A tyrosine on a β-strand of bacterial GTP cyclohydrolase 1 is the landmark of this binding site, lying beside a stretch of nonpolar side chains drawn from neighbouring helices, strands and loops. The design set against it is a 70-residue minibinder that meets the target with two helices and a C-terminal loop. All structures and binding outcomes described here are computer predictions, not experimental measurements.

Target sequence: MDLKKIEQGIRLFLEGIGEDVQREGLQDTPRRVAEMCREIFSGIGQQPQLDIGFVDARLENDPVVIRNISFYSMCEHHLLPFFGKVHIAYVPANRKVAGFSSLVRIVETFARRPQIQERLTTQIADAILENLQPAGVLVRVEARQLCVSMRGLRKDEVVTVTEAVRGNVPAERLRAILTTNS

Starting binder sequence: GKLIITLDDPDGATFEIEDEEDFERFLRALARRLERDGDDPKAFAEYLFAAWEALAFPARNPEAFRRGFR

The two are predicted to dock like this:
Amino acid sequence: MDLKKIEQGIRLFLEGIGEDVQREGLQDTPRRVAEMCREIFSGIGQQPQLDIGFVDARLENDPVVIRNISFYSMCEHHLLPFFGKVHIAYVPANRKVAGFSSLVRIVETFARRPQIQERLTTQIADAILENLQPAGVLVRVEARQLCVSMRGLRKDEVVTVTEAVRGNVPAERLRAILTTNS
Amino acid sequence: GKLIITLDDPDGATFEIEDEEDFERFLRALARRLERDGDDPKAFAEYLFAAWEALAFPARNPEAFRRGFR
Repeated sequence: MDLKKIEQGIRLFLEGIGEDVQREGLQDTPRRVAEMCREIFSGIGQQPQLDIGFVDARLENDPVVIRNISFYSMCEHHLLPFFGKVHIAYVPANRKVAGFSSLVRIVETFARRPQIQERLTTQIADAILENLQPAGVLVRVEARQLCVSMRGLRKDEVVTVTEAVRGNVPAERLRAILTTNS
Repeated sequence: GKLIITLDDPDGATFEIEDEEDFERFLRALARRLERDGDDPKAFAEYLFAAWEALAFPARNPEAFRRGFR
């Protein structure tokens, strides 16, 4: 990440809108925004790894469900936030299961990029398939889009849902697994 | 941790962000301001960077934000 290039870009942006970048309120703004990009875009160019655990053979085919993983991302169309929840259901293969914190890291790695919700959803599902090789996986993302709220819709009510399914388990079964009460 | 954001506009508001509920409330307030004033480039820039500051906060304060379990 090139913080000097980002800082100069923010200066040019402020000059372009007619601001005085030397005024007291803006003097440090380019540097501060460039530093925030370390956190907001920390997932660019990163490839997350899953921590693989093994289960008893008696549990090999038992599904795993993880609900309500919070995520915070940036919509690439307007550079405004979108945020919400990721839900994951998978059926293990070869007795392999993923560590919970490493699943959270996969979500965060792909969320900390300029994104669209559809791509975020598929990138998480593909990473789980590649790293864990489950019999099947479903990833569902439910999010509020800040730019949709700007269009005069009833604010805070619109939730956009996207879903990705990978592997050989029928999607209907994975959806049933995800919707089973905990 | 606590994030304090003060918006420099006619309504002059200070937001304290400590958890996920505060974060969502703040972003909804920004959406309303962007709808009202988003055609003014200076107001847009203020609200845009305030949104970016709020978005950076969960990474800096993971204990304040829940990560899908209780």

Mutations always refer to the binder. Each variant is built on, and compared with, the best design so far, which at first is the starting sequence.

The first variant, W52V, replaces a tryptophan in the binder's second helix. Trp52 sits among the target's Val33, Cys37, Ile40, Phe41, Met74 and Leu79, and it donates a hydrogen bond to the backbone of Leu79. Predicted binding is greatly reduced, and no reliable complex emerges. Valine is probably too small to fill this pocket, and its side chain has no counterpart to the indole NH.

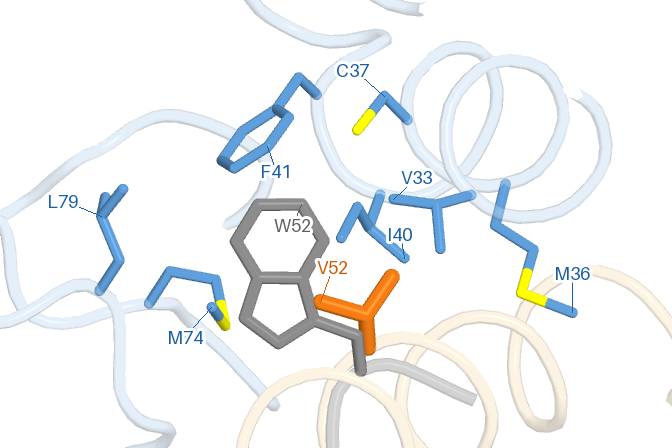
W52V beside target Val33, Cys37, Ile40, Phe41, Met74 and Leu79, with the old side chain in gray, the new one in orange and target residues in blue. Only one of the repeated predictions is pictured each time, with dashes for its possible hydrogen bonds; the description keeps to bonds found in a majority of the models.

F69D puts a carboxylate in the C-terminal loop, where the binder's Phe69 rests on the target's Phe100. Predicted binding is essentially unchanged. Asp69 gives up the aromatic contact but hydrogen-bonds to target Asn68 and, backbone to backbone, to target Arg67. The polar bonds may offset the lost packing, or this end of the chain may contribute little. The mutation is not kept.

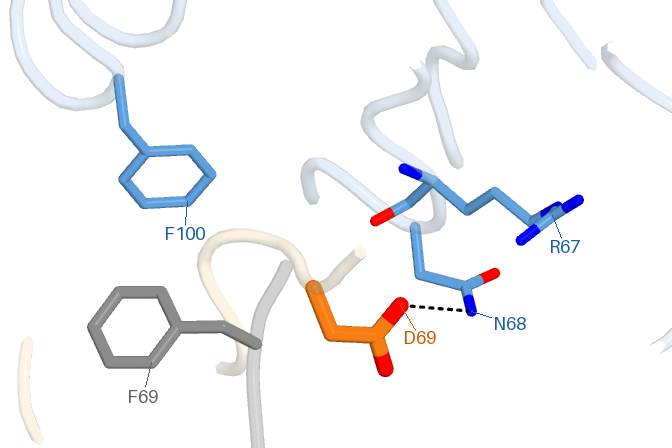
F69D with target Arg67, Asn68 and Phe100.

L27H and E53G are made together. Leu27, in the binder's first helix, lies against target Pro81 and Phe83, while Glu53, in the second, touches target Met36. The pair is disfavored by the calculation. His27 contacts Phe83 and Leu146 but not Pro81, Gly53 scarcely reaches Met36, and binder Arg66 gains a salt bridge to target Glu108. A polar ring on a nonpolar patch could be costly, as could a flexible glycine within a helix, but the two effects cannot be separated.

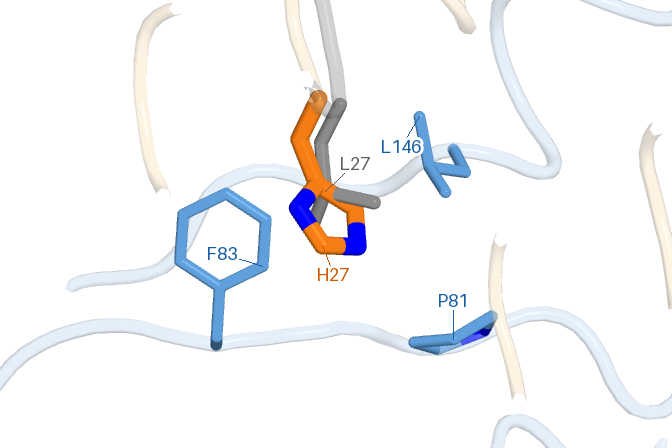
L27H with target Pro81, Phe83 and Leu146.

A31L enlarges a first-helix alanine that touches the target's Leu146. The modelled interface deteriorates. Leu31 still meets Leu146, while contacts shift along the binder's second helix: Phe44 and Leu48 now reach target Phe13, Ala45 leaves it, and Lys42 leaves target Glu19. The added bulk seems to alter how the binder is seated without finding a new partner.

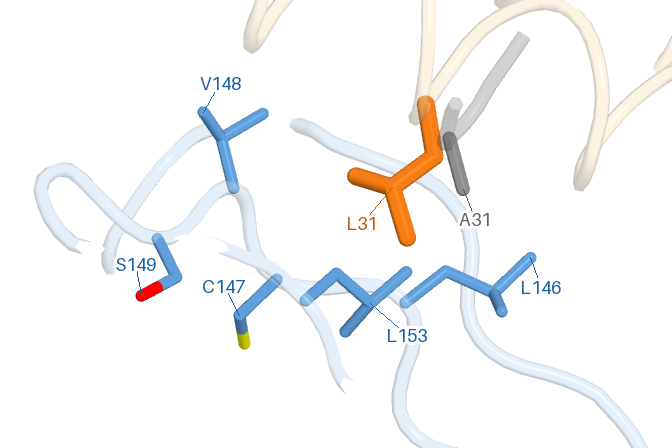
A31L with target Leu146, Cys147, Val148, Ser149 and Leu153.

The next variant combines R28L and E35M in the first helix. Binder Arg28 forms a salt bridge with target Asp156, and binder Glu35 only grazes target Ser149, Met150 and Gly152. The calculation has no clear preference between this variant and its parent. Leu28 lies against the target's Phe83, Arg144 and Asp156, Met35 settles on Ser149 and Gly152, and binder Phe69 picks up target Asn68. The new packing may compensate for the lost salt bridge, and neither mutation is retained.

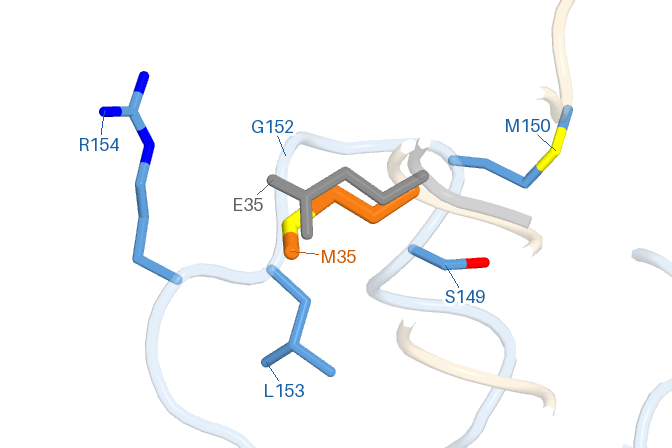
E35M with target Ser149, Met150, Gly152, Leu153 and Arg154.

A56K and P58R bring long, basic side chains into the second helix. Binder Ala56 fits against target Met36 and Ile40, and binder Pro58 against Tyr72, the tyrosine that marks the site. This variant is a far poorer predicted binder, with no dependable placement on the target. Lysine may be too large and too polar for the space that alanine occupies, although the arginine could equally be responsible.

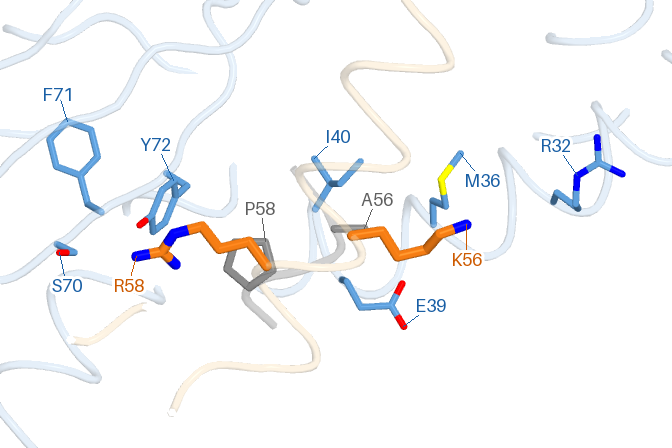
A56K and P58R, superimposed on the earlier design's pose, with target Arg32, Met36, Glu39, Ile40, Ser70, Phe71 and Tyr72.

E24P alters a first-helix glutamate that leans on the target's Phe83. The mutation is predicted to destabilize the complex severely, and the binding mode becomes uncertain. Proline lacks the amide hydrogen needed for helical hydrogen bonding, so distortion of the helix is a likelier cause than loss of the glutamate contact alone.

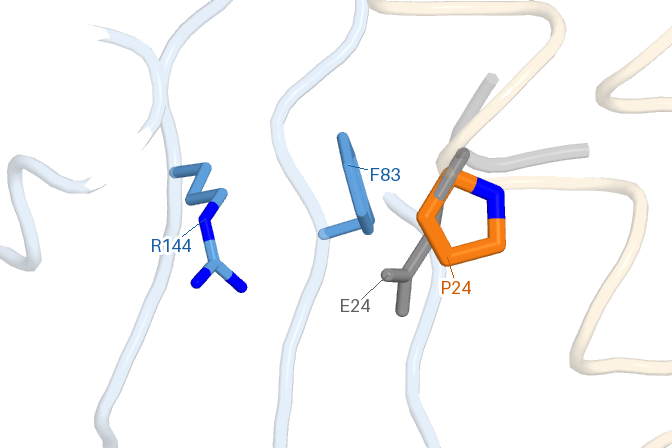
E24P with target Phe83 and Arg144.

L55N exchanges a second-helix leucine for a polar residue of similar size. Binder Leu55 is surrounded by the target's Ile40, Tyr72, Ser73, Met74 and Pro81. The modelled interface deteriorates sharply, leaving no trustworthy structure from which to read new contacts. An amide in this largely nonpolar setting would presumably have to shed water without finding good hydrogen-bond partners.

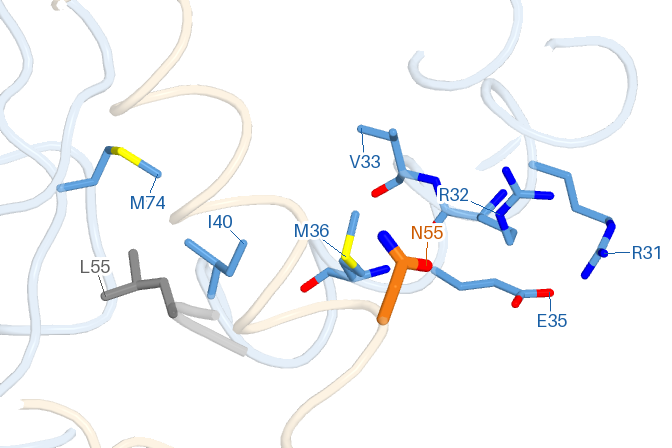
L55N, superimposed on the earlier design's pose, with target Arg31, Arg32, Val33, Glu35, Met36, Ile40 and Met74.

L34I moves the branch point of a first-helix side chain that contacts target Leu80 and Met150. The variant is about as good a predicted binder as its parent. Ile34 keeps only Met150. Elsewhere, the hydrogen bond from binder Glu20 to target Ser70 disappears, as does the contact of binder Phe69 with target Phe100. These interactions appear to be dispensable, but with nothing gained, the starting sequence remains the best design so far.

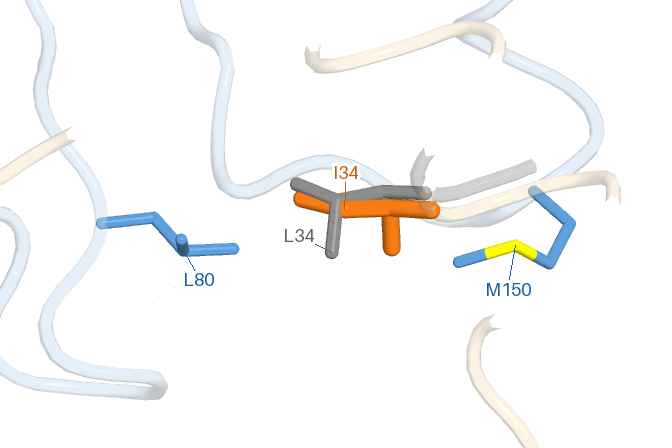
L34I with target Leu80 and Met150.

W52I is paired with F65M, changing both the tryptophan in the pocket around target Met74 and Leu79 and a loop phenylalanine that lies on target Tyr72. The calculation strongly disfavors the combination and yields no convincing arrangement of the two chains. The share due to F65M is unknown. However, W52V alone has a similar effect, which suggests that a short branched side chain cannot stand in for the indole.

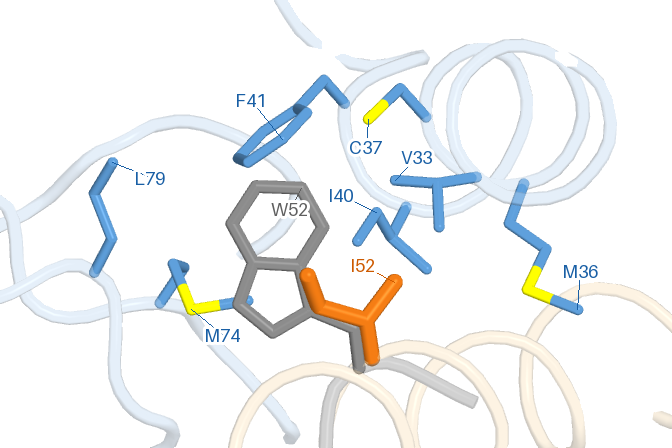
W52I with target Val33, Met36, Cys37, Ile40, Phe41, Met74 and Leu79.

A51G and P58V both fall in the second helix, where binder Ala51 touches target Pro81 and binder Pro58 touches target Tyr72. Predicted binding is improved. Gly51 makes only marginal contact with Pro81, and Val58 stays on Tyr72. Binder Leu48 now reaches target Leu79, and the backbones of binder Ala59 and Phe65 hydrogen-bond to target Arg112 and Tyr72, respectively. Removing a methyl group and a rigid proline may let the helix settle more closely, though neither mutation can be credited alone. Both are carried forward in the new best design so far.

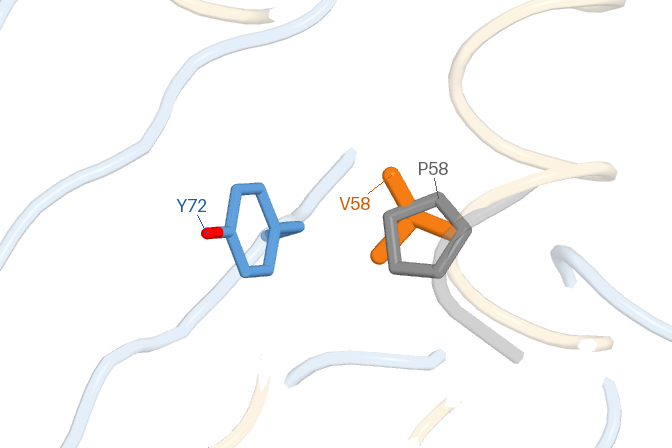
P58V with target Tyr72.

On this background, F44N replaces a second-helix phenylalanine that only brushes target His78 and Met150. The mutation is predicted neither to stabilize nor to destabilize the complex appreciably. Asn44 has no persistent contact with the target, consistent with a peripheral position where the ring adds little. It is not adopted.

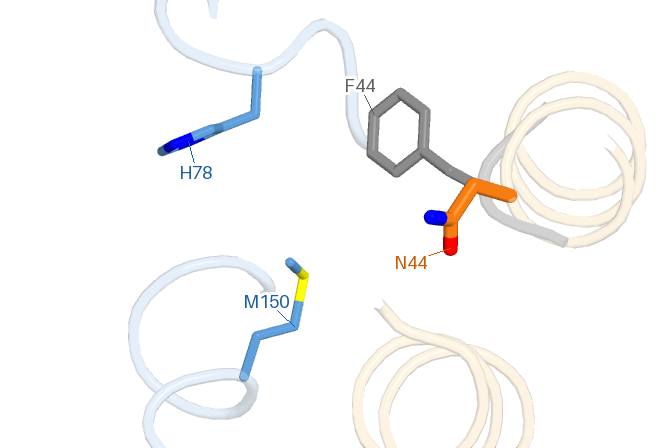
F44N with target His78 and Met150.

L27M changes the first-helix leucine, which in the best design so far contacts target Pro81, Phe83 and Leu146. The modelled interface improves. Met27 has the same partners, while the salt bridge from binder Arg60 to target Glu39 and the hydrogen bond from binder Phe65 to target Tyr72 are lost, so the contacts do not explain the gain. Methionine, flexible and less polar than the histidine tried earlier, may simply fit the patch more snugly. L27M joins A51G and P58V in the best design so far.

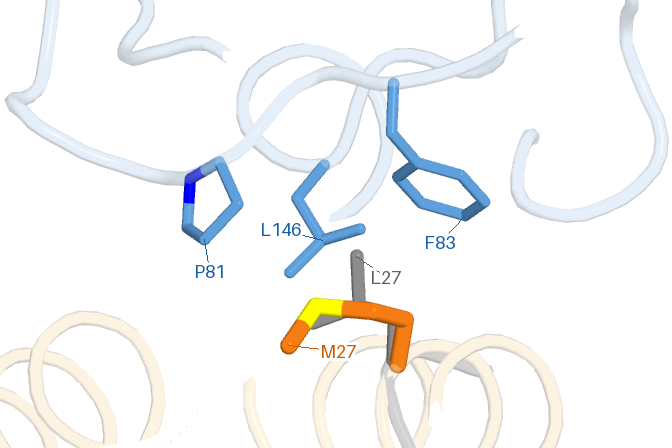
L27M with target Pro81, Phe83 and Leu146.

A59V adds bulk to a second-helix alanine next to the target's Glu39. Predicted binding stays about the same. Val59 touches target Arg112 as well as Glu39, but a nonpolar group probably gains little between charged side chains. Alanine is retained.

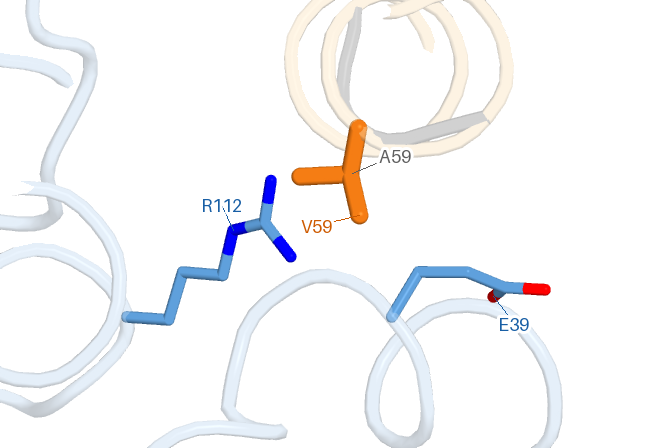
A59V with target Glu39 and Arg112.

A45N places an amide in the second helix, where binder Ala45 faces target Phe13. The result is a poorer predicted binder. Asn45 contacts both Phe13 and Ile17 of the target, yet neither side chain offers it a hydrogen bond, so the wider contact likely comes at the cost of burying a polar group. The mutation is discarded.

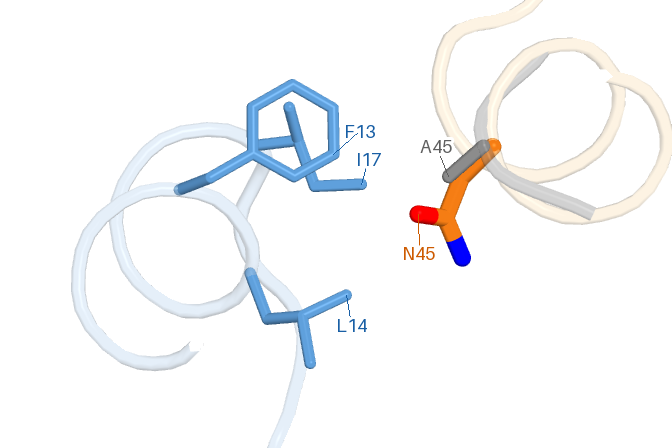
A45N with target Phe13, Leu14 and Ile17.

The best design overall carries L27M, A51G and P58V. Its interface is modelled with confidence, and its predicted binding is much improved over that of the starting sequence.

Final binder sequence: GKLIITLDDPDGATFEIEDEEDFERFMRALARRLERDGDDPKAFAEYLFAGWEALAFVARNPEAFRRGFR

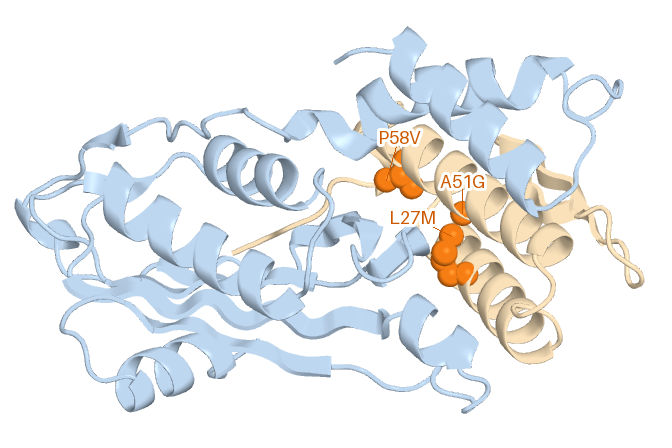
The final complex, with the target in pale blue, the binder in pale orange and the side chains that differ from the start as orange spheres.

For this target, the predictions favor a nonpolar interface centred on the binder's second helix. Tryptophan at position 52 fills the pocket lined by target Val33, Cys37, Ile40, Phe41, Met74 and Leu79, and leucine at position 55 spans target Ile40, Tyr72, Met74 and Pro81. Around them, the calculation prefers alanine at binder positions 31 and 45, methionine at 27 against target Pro81, Phe83 and Leu146, and the combination of glycine at 51 with valine at 58. Binder positions 34, 44, 59 and 69, and 28 with 35 as a pair, tolerate the replacements tried, and several salt bridges come and go without tracking predicted binding. The changes to avoid, by these predictions, are a small aliphatic residue at 52, a polar amide at 45 or 55, leucine's bulk at 31, proline at 24, long basic side chains together at 56 and 58, and histidine at 27 combined with glycine at 53.